# Designing a minibinder for an XRE-family regulator

The binder covers a patch of helices and loops where the target presents phenylalanine and leucine side chains, backbone groups and several charges. The target is a Micrococcaceae transcriptional regulator with an XRE-family helix-turn-helix domain.

Target sequence: MTRQTQLIRQIRSRLALLDRTQRDLGQSLGLGHAAISARMNGHRDFSFTELEKVATFLEVPLHELLTFERDGVMSQ

Starting binder, 82 residues: MSEEGRKLLEKLFEYARKKGIPVGDSDVENKNYLKYAQAIIDMAMEHGREKGSEEEGKALLKKVFDVFEEYIRKRLAEKAAQ

Predicted starting complex, target first:
Amino acid sequence: MTRQTQLIRQIRSRLALLDRTQRDLGQSLGLGHAAISARMNGHRDFSFTELEKVATFLEVPLHELLTFERDGVMSQ
Amino acid sequence: MSEEGRKLLEKLFEYARKKGIPVGDSDVENKNYLKYAQAIIDMAMEHGREKGSEEEGKALLKKVFDVFEEYIRKRLAEKAAQ
Repeated sequence: MTRQTQLIRQIRSRLALLDRTQRDLGQSLGLGHAAISARMNGHRDFSFTELEKVATFLEVPLHELLTFERDGVMSQ
Repeated sequence: MSEEGRKLLEKLFEYARKKGIPVGDSDVENKNYLKYAQAIIDMAMEHGREKGSEEEGKALLKKVFDVFEEYIRKRLAEKAAQ
């Protein structure tokens, strides 16, 4: 599983936990429907500045979105 | 930024160049952040294996992420003030 795919999965999981939508996330980032959809289906990468806003919106530290137990450094 | 932090950044950028990740412009580094995040993780994994210590790998991971994020924030703020 790629870093991008794992990030998107984490974002979806947090959105569901908070009962918030992909459109809500897009609005908080200043992204239209097409732009947020492109990031969430993996066609475009989130930038650092976008990910800082994602972390704020999802109420988690940015590093929790980017590192996972299966990274070998963190869990192996 | 501390001297240790600057040396870590130099090592990250050297690693990124070897992997074909664009280096030298904060706007480009901002856009390519996920590639840098993967590079930082790979560097930390290599370090942990070399030292035989998961704990040393985790410590390097945190230090390089912290330094790179501080670098990007500072550089983007400087450009915004121009």

All structures and binding outcomes here come from computation, not experiment. Each trial mutates the parent, the best binder so far.

## Trial 1

Q: With methionine in place of Ile41 and arginine in place of Lys58, would the binder hold the target more firmly?

A: Yes, a firmer hold is predicted, and both mutations carry forward. On helix 2, Met41 keeps contact with target Arg3 but leaves Asp71. On helix 3, position 58 moves from target Val73 to Met74. Neither mutation can be credited alone.

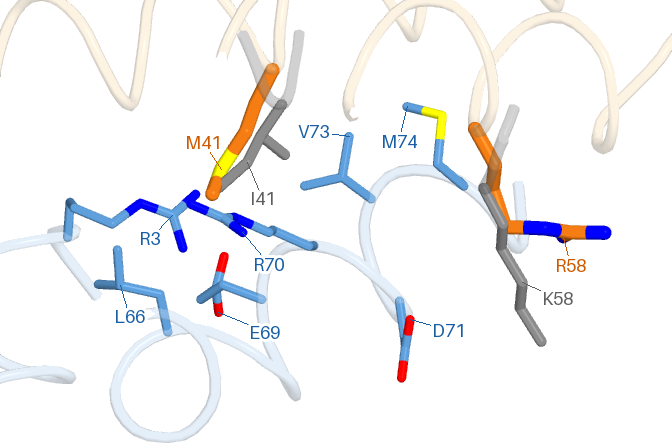
Met41 and Arg58 near target Arg3, Asp71, Val73 and Met74, with old side chains gray, new ones orange and target residues blue. Dashes in these pictures mark polar contacts in a single prediction; the description keeps to bonds found in a majority of the models.

## Trial 2

Q: Is there any binding benefit from histidine in place of Leu61?

A: None; it is a predicted liability. Leu61 rests against target Met74, whereas histidine only grazes His63 and Thr67. The binder shifts and its Asn30 loses hydrogen bonds to the target backbone, which may explain the decline.

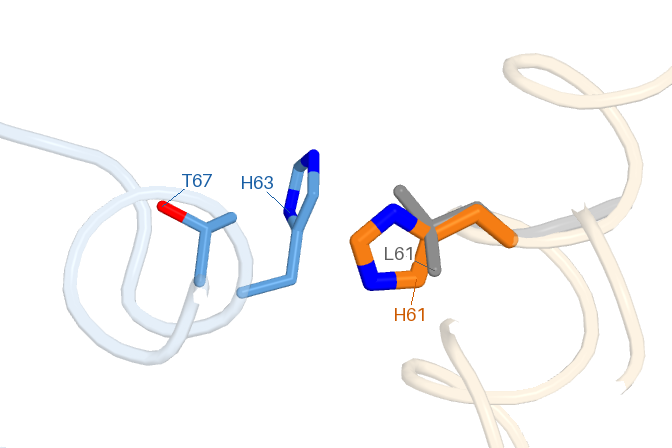
His61 near target His63 and Thr67, with the parent overlaid on the new pose.

## Trial 3

Q: Is binding worse or better with arginine in place of Glu69?

A: Far worse, by prediction. This helix 3 position keeps target Phe48 and adds Leu62 and a salt bridge to Glu52, so the contacts do not explain the loss. Arg69 may repel binder Arg73, the original partner of target Glu52.

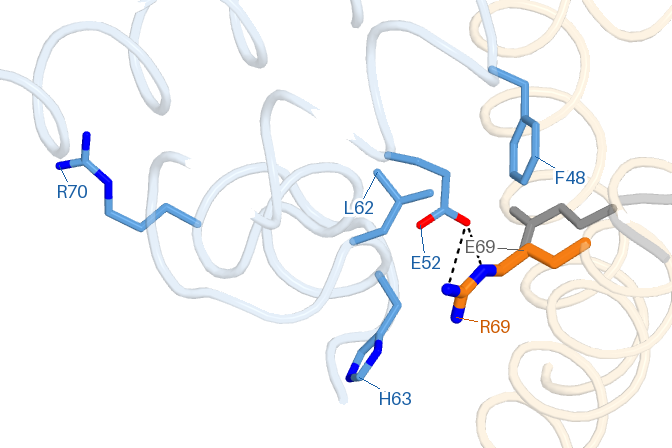
Arg69 near target Phe48, Glu52 and Leu62.

## Trial 4

Q: Might a variant with histidine in place of Asn30 and methionine in place of Gln38 bind more poorly?

A: Yes, much poorer binding is expected. In the parent's helix 2, Asn30 hydrogen-bonds to target Phe48 and Thr49, and Gln38 to target Arg3. The variant cannot be placed reliably, so its contacts are unknown.

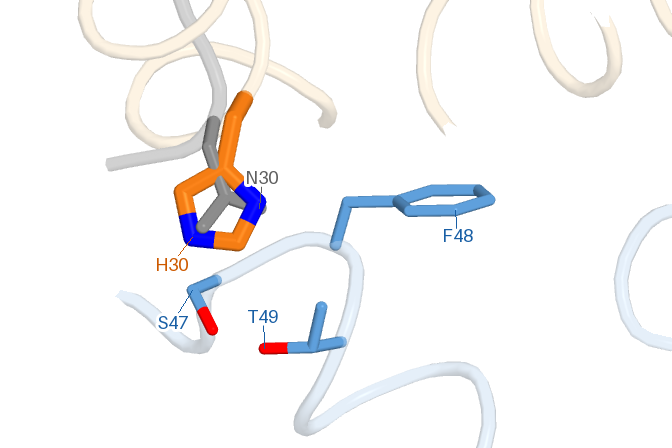
His30 with target Ser47, Phe48 and Thr49.

## Trial 5

Q: True or false: the parent and a variant with threonine in place of Glu54 bind about equally?

A: False; the variant is predicted to bind worse. Glu54, on helix 3, merely brushes target Ser75 and Gln76, and threonine makes no lasting contact. Such faint contacts leave the result unexplained.

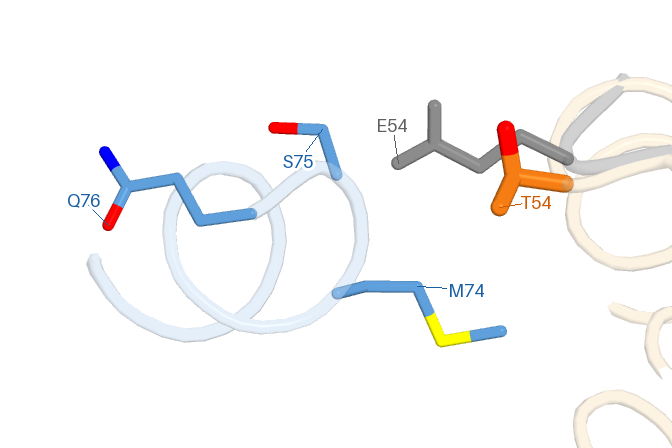
Thr54 with target Met74, Ser75 and Gln76.

## Trial 6

Q: Would tryptophan in place of Leu34 disrupt binding?

A: Yes, modelled binding is severely disrupted. Leu34, on helix 2, nestles against target Gln4, Leu7, Asp45 and Leu51. Tryptophan reaches target Arg3 and Leu66 but loses Leu51, suggesting that its large ring fits poorly despite touching more.

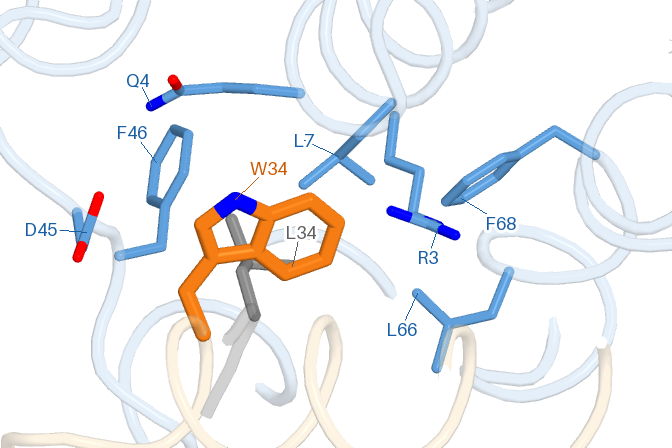
Trp34 among target Arg3, Gln4, Leu7, Asp45 and Leu66.

## Trial 7

Q: With aspartate in place of Gln38, tyrosine in place of Arg58 and glutamate in place of Leu61, would the binder hold on more firmly?

A: Yes, by prediction, and this becomes the parent. Position 38 trades its hydrogen bond to target Arg3 for a salt bridge. Positions 58 and 61 leave target Met74 for Arg70, which the tyrosine skims and the glutamate pairs with. Matching acids to the target's arginines plausibly helps, though no mutation is isolated.

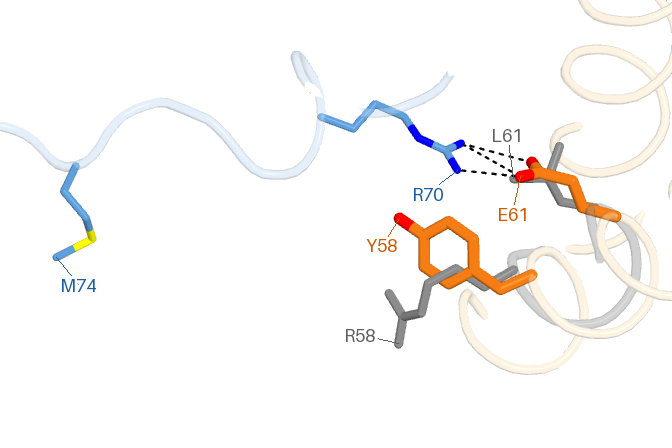
Tyr58 and Glu61 with target Arg70 and Met74.

## Trial 8

Q: Is there any benefit from arginine in place of Tyr33, arginine in place of Glu61 and phenylalanine in place of Glu69?

A: None; together they are a large predicted liability. Tyr33 lies on target Phe48, Leu51 and Leu66, while Arg33 gives up both leucines and bonds to the backbone of target Phe46. Arg61 loses the bridge to target Arg70, and Phe69 adds target Leu66. The binder shifts, breaking Asn30's bonds to the target backbone. Any of these changes could contribute.

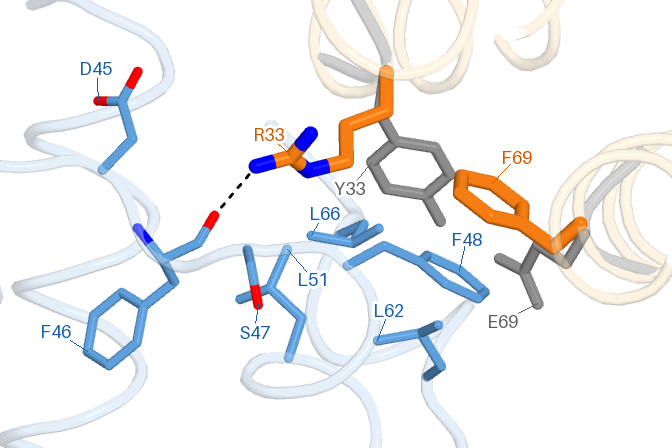
Arg33 and Phe69 near target Phe46, Phe48, Leu51 and Leu66, with the parent overlaid on the new pose.

## Trial 9

Q: Is binding worse or better with histidine in place of Asn30 and leucine in place of Phe65?

A: Far worse, as computed. His30 keeps the backbone-to-backbone bond with target Phe48 but loses asparagine's side-chain bonds. Phe65 leans on target His63, whereas Leu65 scarcely reaches target Arg3. The two effects cannot be separated here.

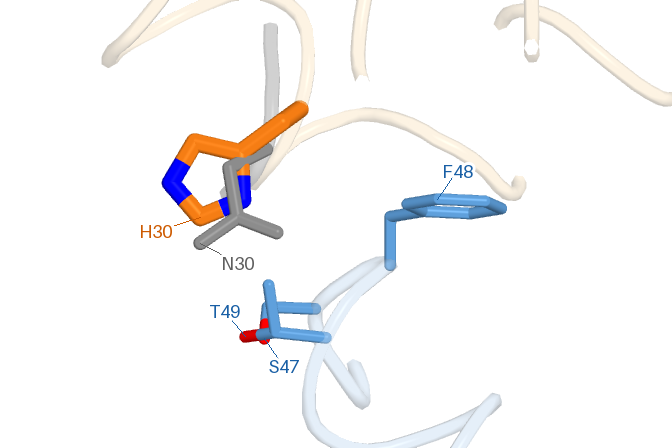
His30 beside target Ser47, Phe48 and Thr49.

## Trial 10

Q: Might glutamate in place of Asn30, isoleucine in place of Glu61 and glutamate in place of Asp66 give poorer binding?

A: Yes, far poorer binding is expected. Glu30 still hydrogen-bonds to target Phe48 and Thr49, but Ile61 cannot form the salt bridge to target Arg70. Position 66 has no stable contact either way. The binder shifts and its Tyr33 leaves target Leu51, perhaps to accommodate the longer Glu30.

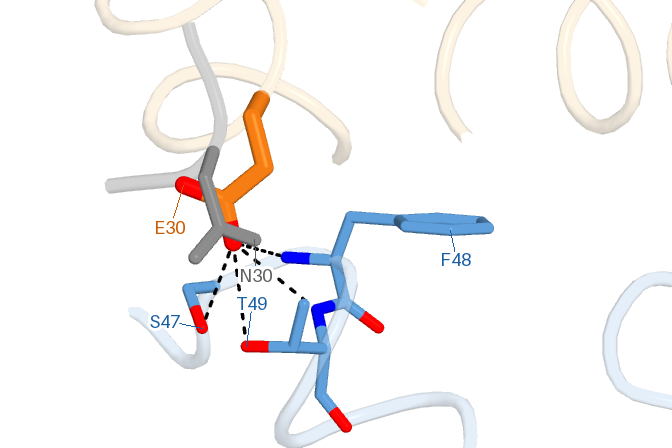
Glu30 beside target Ser47, Phe48 and Thr49.

## Trial 11

Q: True or false: histidine in place of Asn30, alone, leaves binding about the same?

A: False; predicted binding is far worse. The backbone bond to target Phe48 survives, but the side-chain bonds to Thr49 and to the Phe48 and Thr49 backbone vanish. This isolates position 30 and suggests that a compact amide fits where a ring does not.

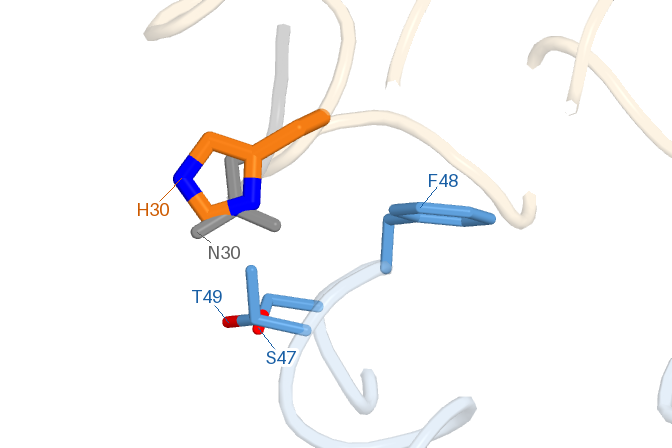
His30 with target Ser47, Phe48 and Thr49.

## Trial 12

Q: Would tryptophan in place of Leu34 disrupt binding in the current parent?

A: Yes, severely, in the model. Tryptophan again loses target Leu51 while spreading onto Arg3, Gln4, Leu66 and Phe68. Binder Phe65 and Glu69 also let go of target His63, consistent with excess bulk disturbing the interface.

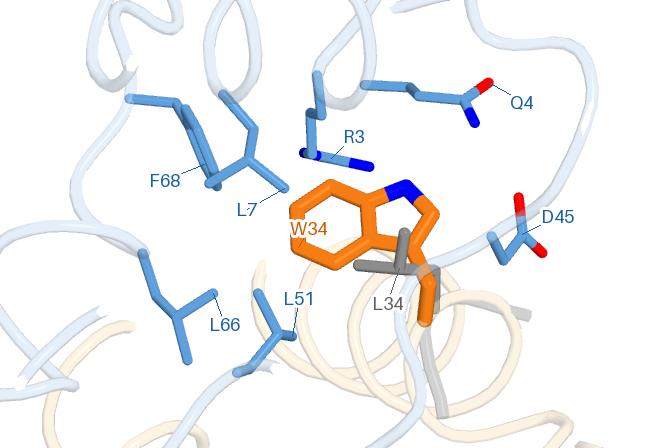
Trp34 with target Arg3, Leu7, Leu51, Leu66 and Phe68.

## Trial 13

Q: With alanine in place of Asn30 and aspartate in place of Ser53, would the binder grip more firmly?

A: No, a much weaker grip is predicted. Ala30 retains only the backbone bond to target Phe48. Loop position 53 has no lasting contact before or after, so the missing amide is the likelier cause.

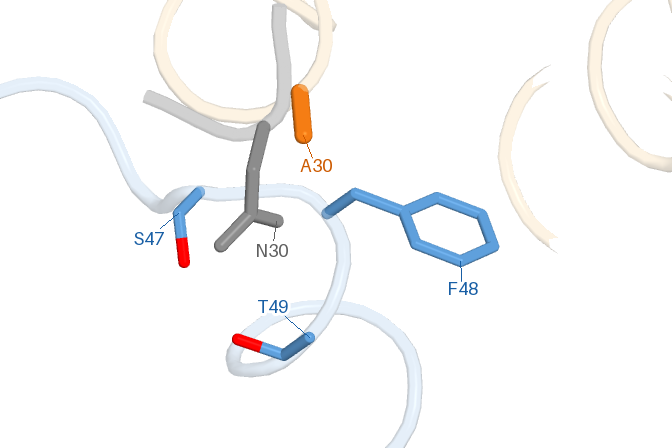
Ala30 beside target Ser47, Phe48 and Thr49.

## Trial 14

Q: Is there any binding benefit from aspartate in place of Glu61?

A: Yes, a predicted benefit, and the mutation is kept. The shorter acid switches its salt bridge from target Arg70 to Arg3 and hydrogen-bonds to His63. Binder Asp38 exchanges its own bridge to target Arg3 for a bond to that residue's backbone, and binder Ala37 also engages it. This fuller hold on the arginine may explain the gain.

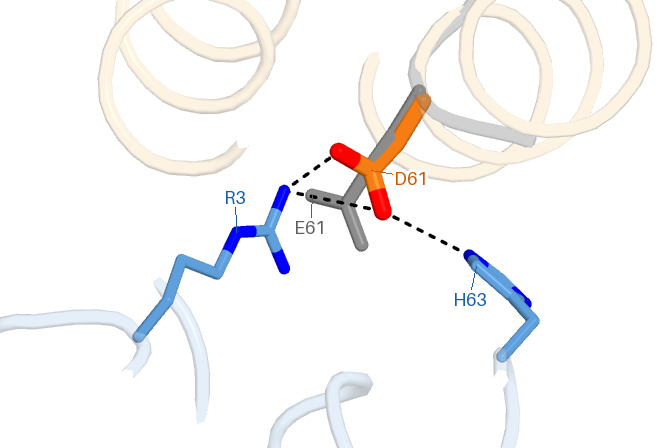
Asp61 near target Arg3 and His63, with the parent overlaid on the new pose.

## Trial 15

Q: Is binding worse or better with tryptophan in place of Leu34 and valine in place of Ile72?

A: Far worse, by prediction. Val72 still touches target Phe48, but binder Asp61 and Lys62 lose target His63. Trp34 keeps target Leu51 this time, so bulk is a better explanation for all three tryptophan results than the loss of that contact.

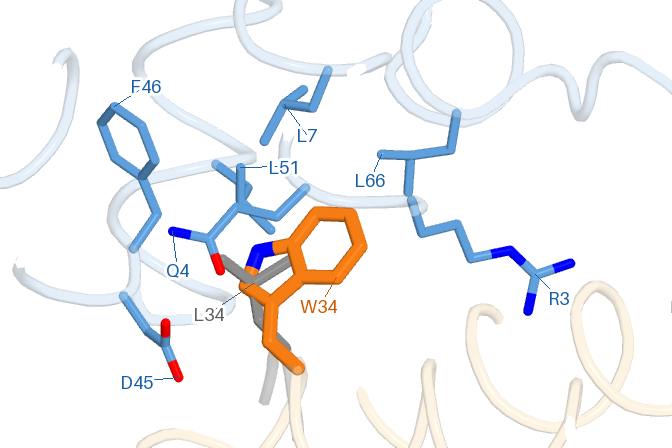
Trp34 among target Arg3, Leu7, Phe46, Leu51 and Leu66.

## Trial 16

Q: Might aspartate in place of Asn30 and phenylalanine in place of Met41 weaken binding?

A: Yes, much weaker binding is expected. Asp30 preserves the hydrogen bonds, and Phe41 meets target Phe68 as methionine does, although binder Asp61 and Lys62 lose target His63. The cost could come from burying a charge or from fitting a rigid ring.

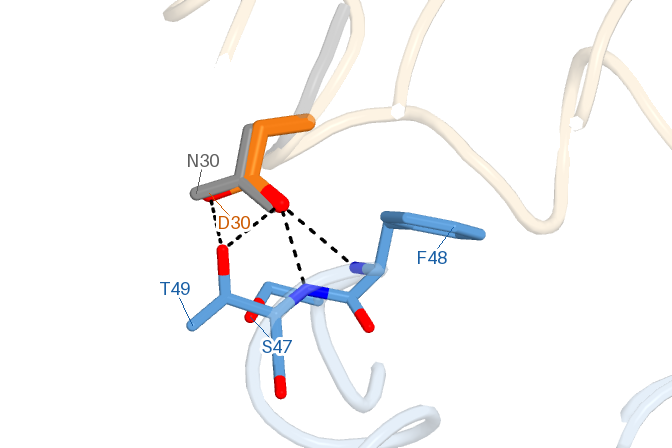
Asp30 beside target Ser47, Phe48 and Thr49.

## Trial 17

Q: True or false: histidine in place of Asn30, methionine in place of Asp38 and arginine in place of Glu69 leave binding about equal?

A: False; computed binding is far worse. No dependable arrangement emerges to compare with the parent's contacts to target Arg3, Phe48 and Thr49. His30 and Arg69 are each unfavorable alone in earlier parents, so both probably contribute.

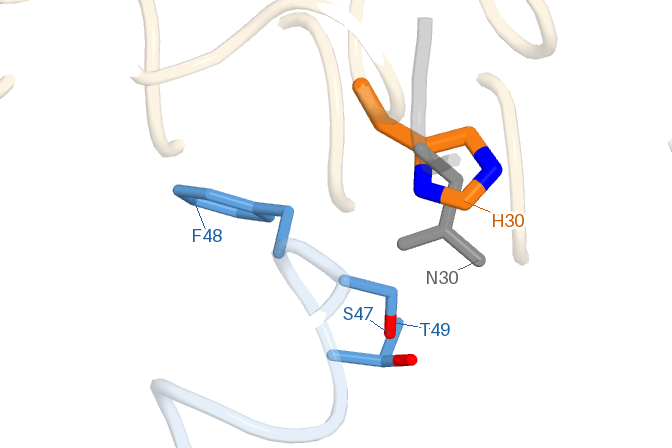
His30 with target Ser47, Phe48 and Thr49.

## What this target wants

The best design comes from trial 14 and is predicted to bind far better than the start. It carries Asp38, Met41, Tyr58 and Asp61.

Final sequence: MSEEGRKLLEKLFEYARKKGIPVGDSDVENKNYLKYADAIMDMAMEHGREKGSEEEGYALDKKVFDVFEEYIRKRLAEKAAQ

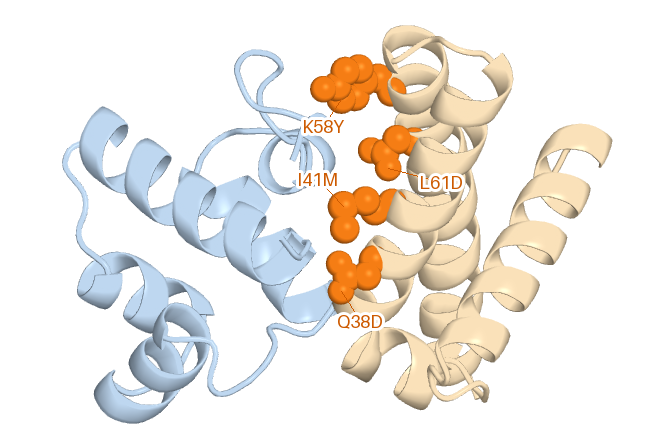
The final complex, with the target pale blue, the binder pale orange and side chains that differ from the start as orange spheres.

On binder helix 2, the predictions favor the small, neutral amide of Asn30 for bonding to target Phe48 and Thr49. They also favor a medium-sized hydrophobic residue, Leu34, against target Leu7 and Leu51. In the best model, binder Tyr33, Glu69, Ile72, Arg73 and Leu76 surround target Phe48, while binder Lys35 and Arg73 pair with target Asp45 and Glu52.

Around target Arg3 and His63, the predictions favor a short acid at binder position 61, with Phe65 alongside. Asp38 also meets target Arg3, Met41 touches target Phe68, and Tyr58 covers target Arg70, Val73 and Met74, though these three mutations are supported only in combinations.

The predictions argue against replacing Asn30, and against tryptophan at 34, threonine at 54, histidine at 61 or arginine at 69. Extra contacts alone do not ensure better predicted binding.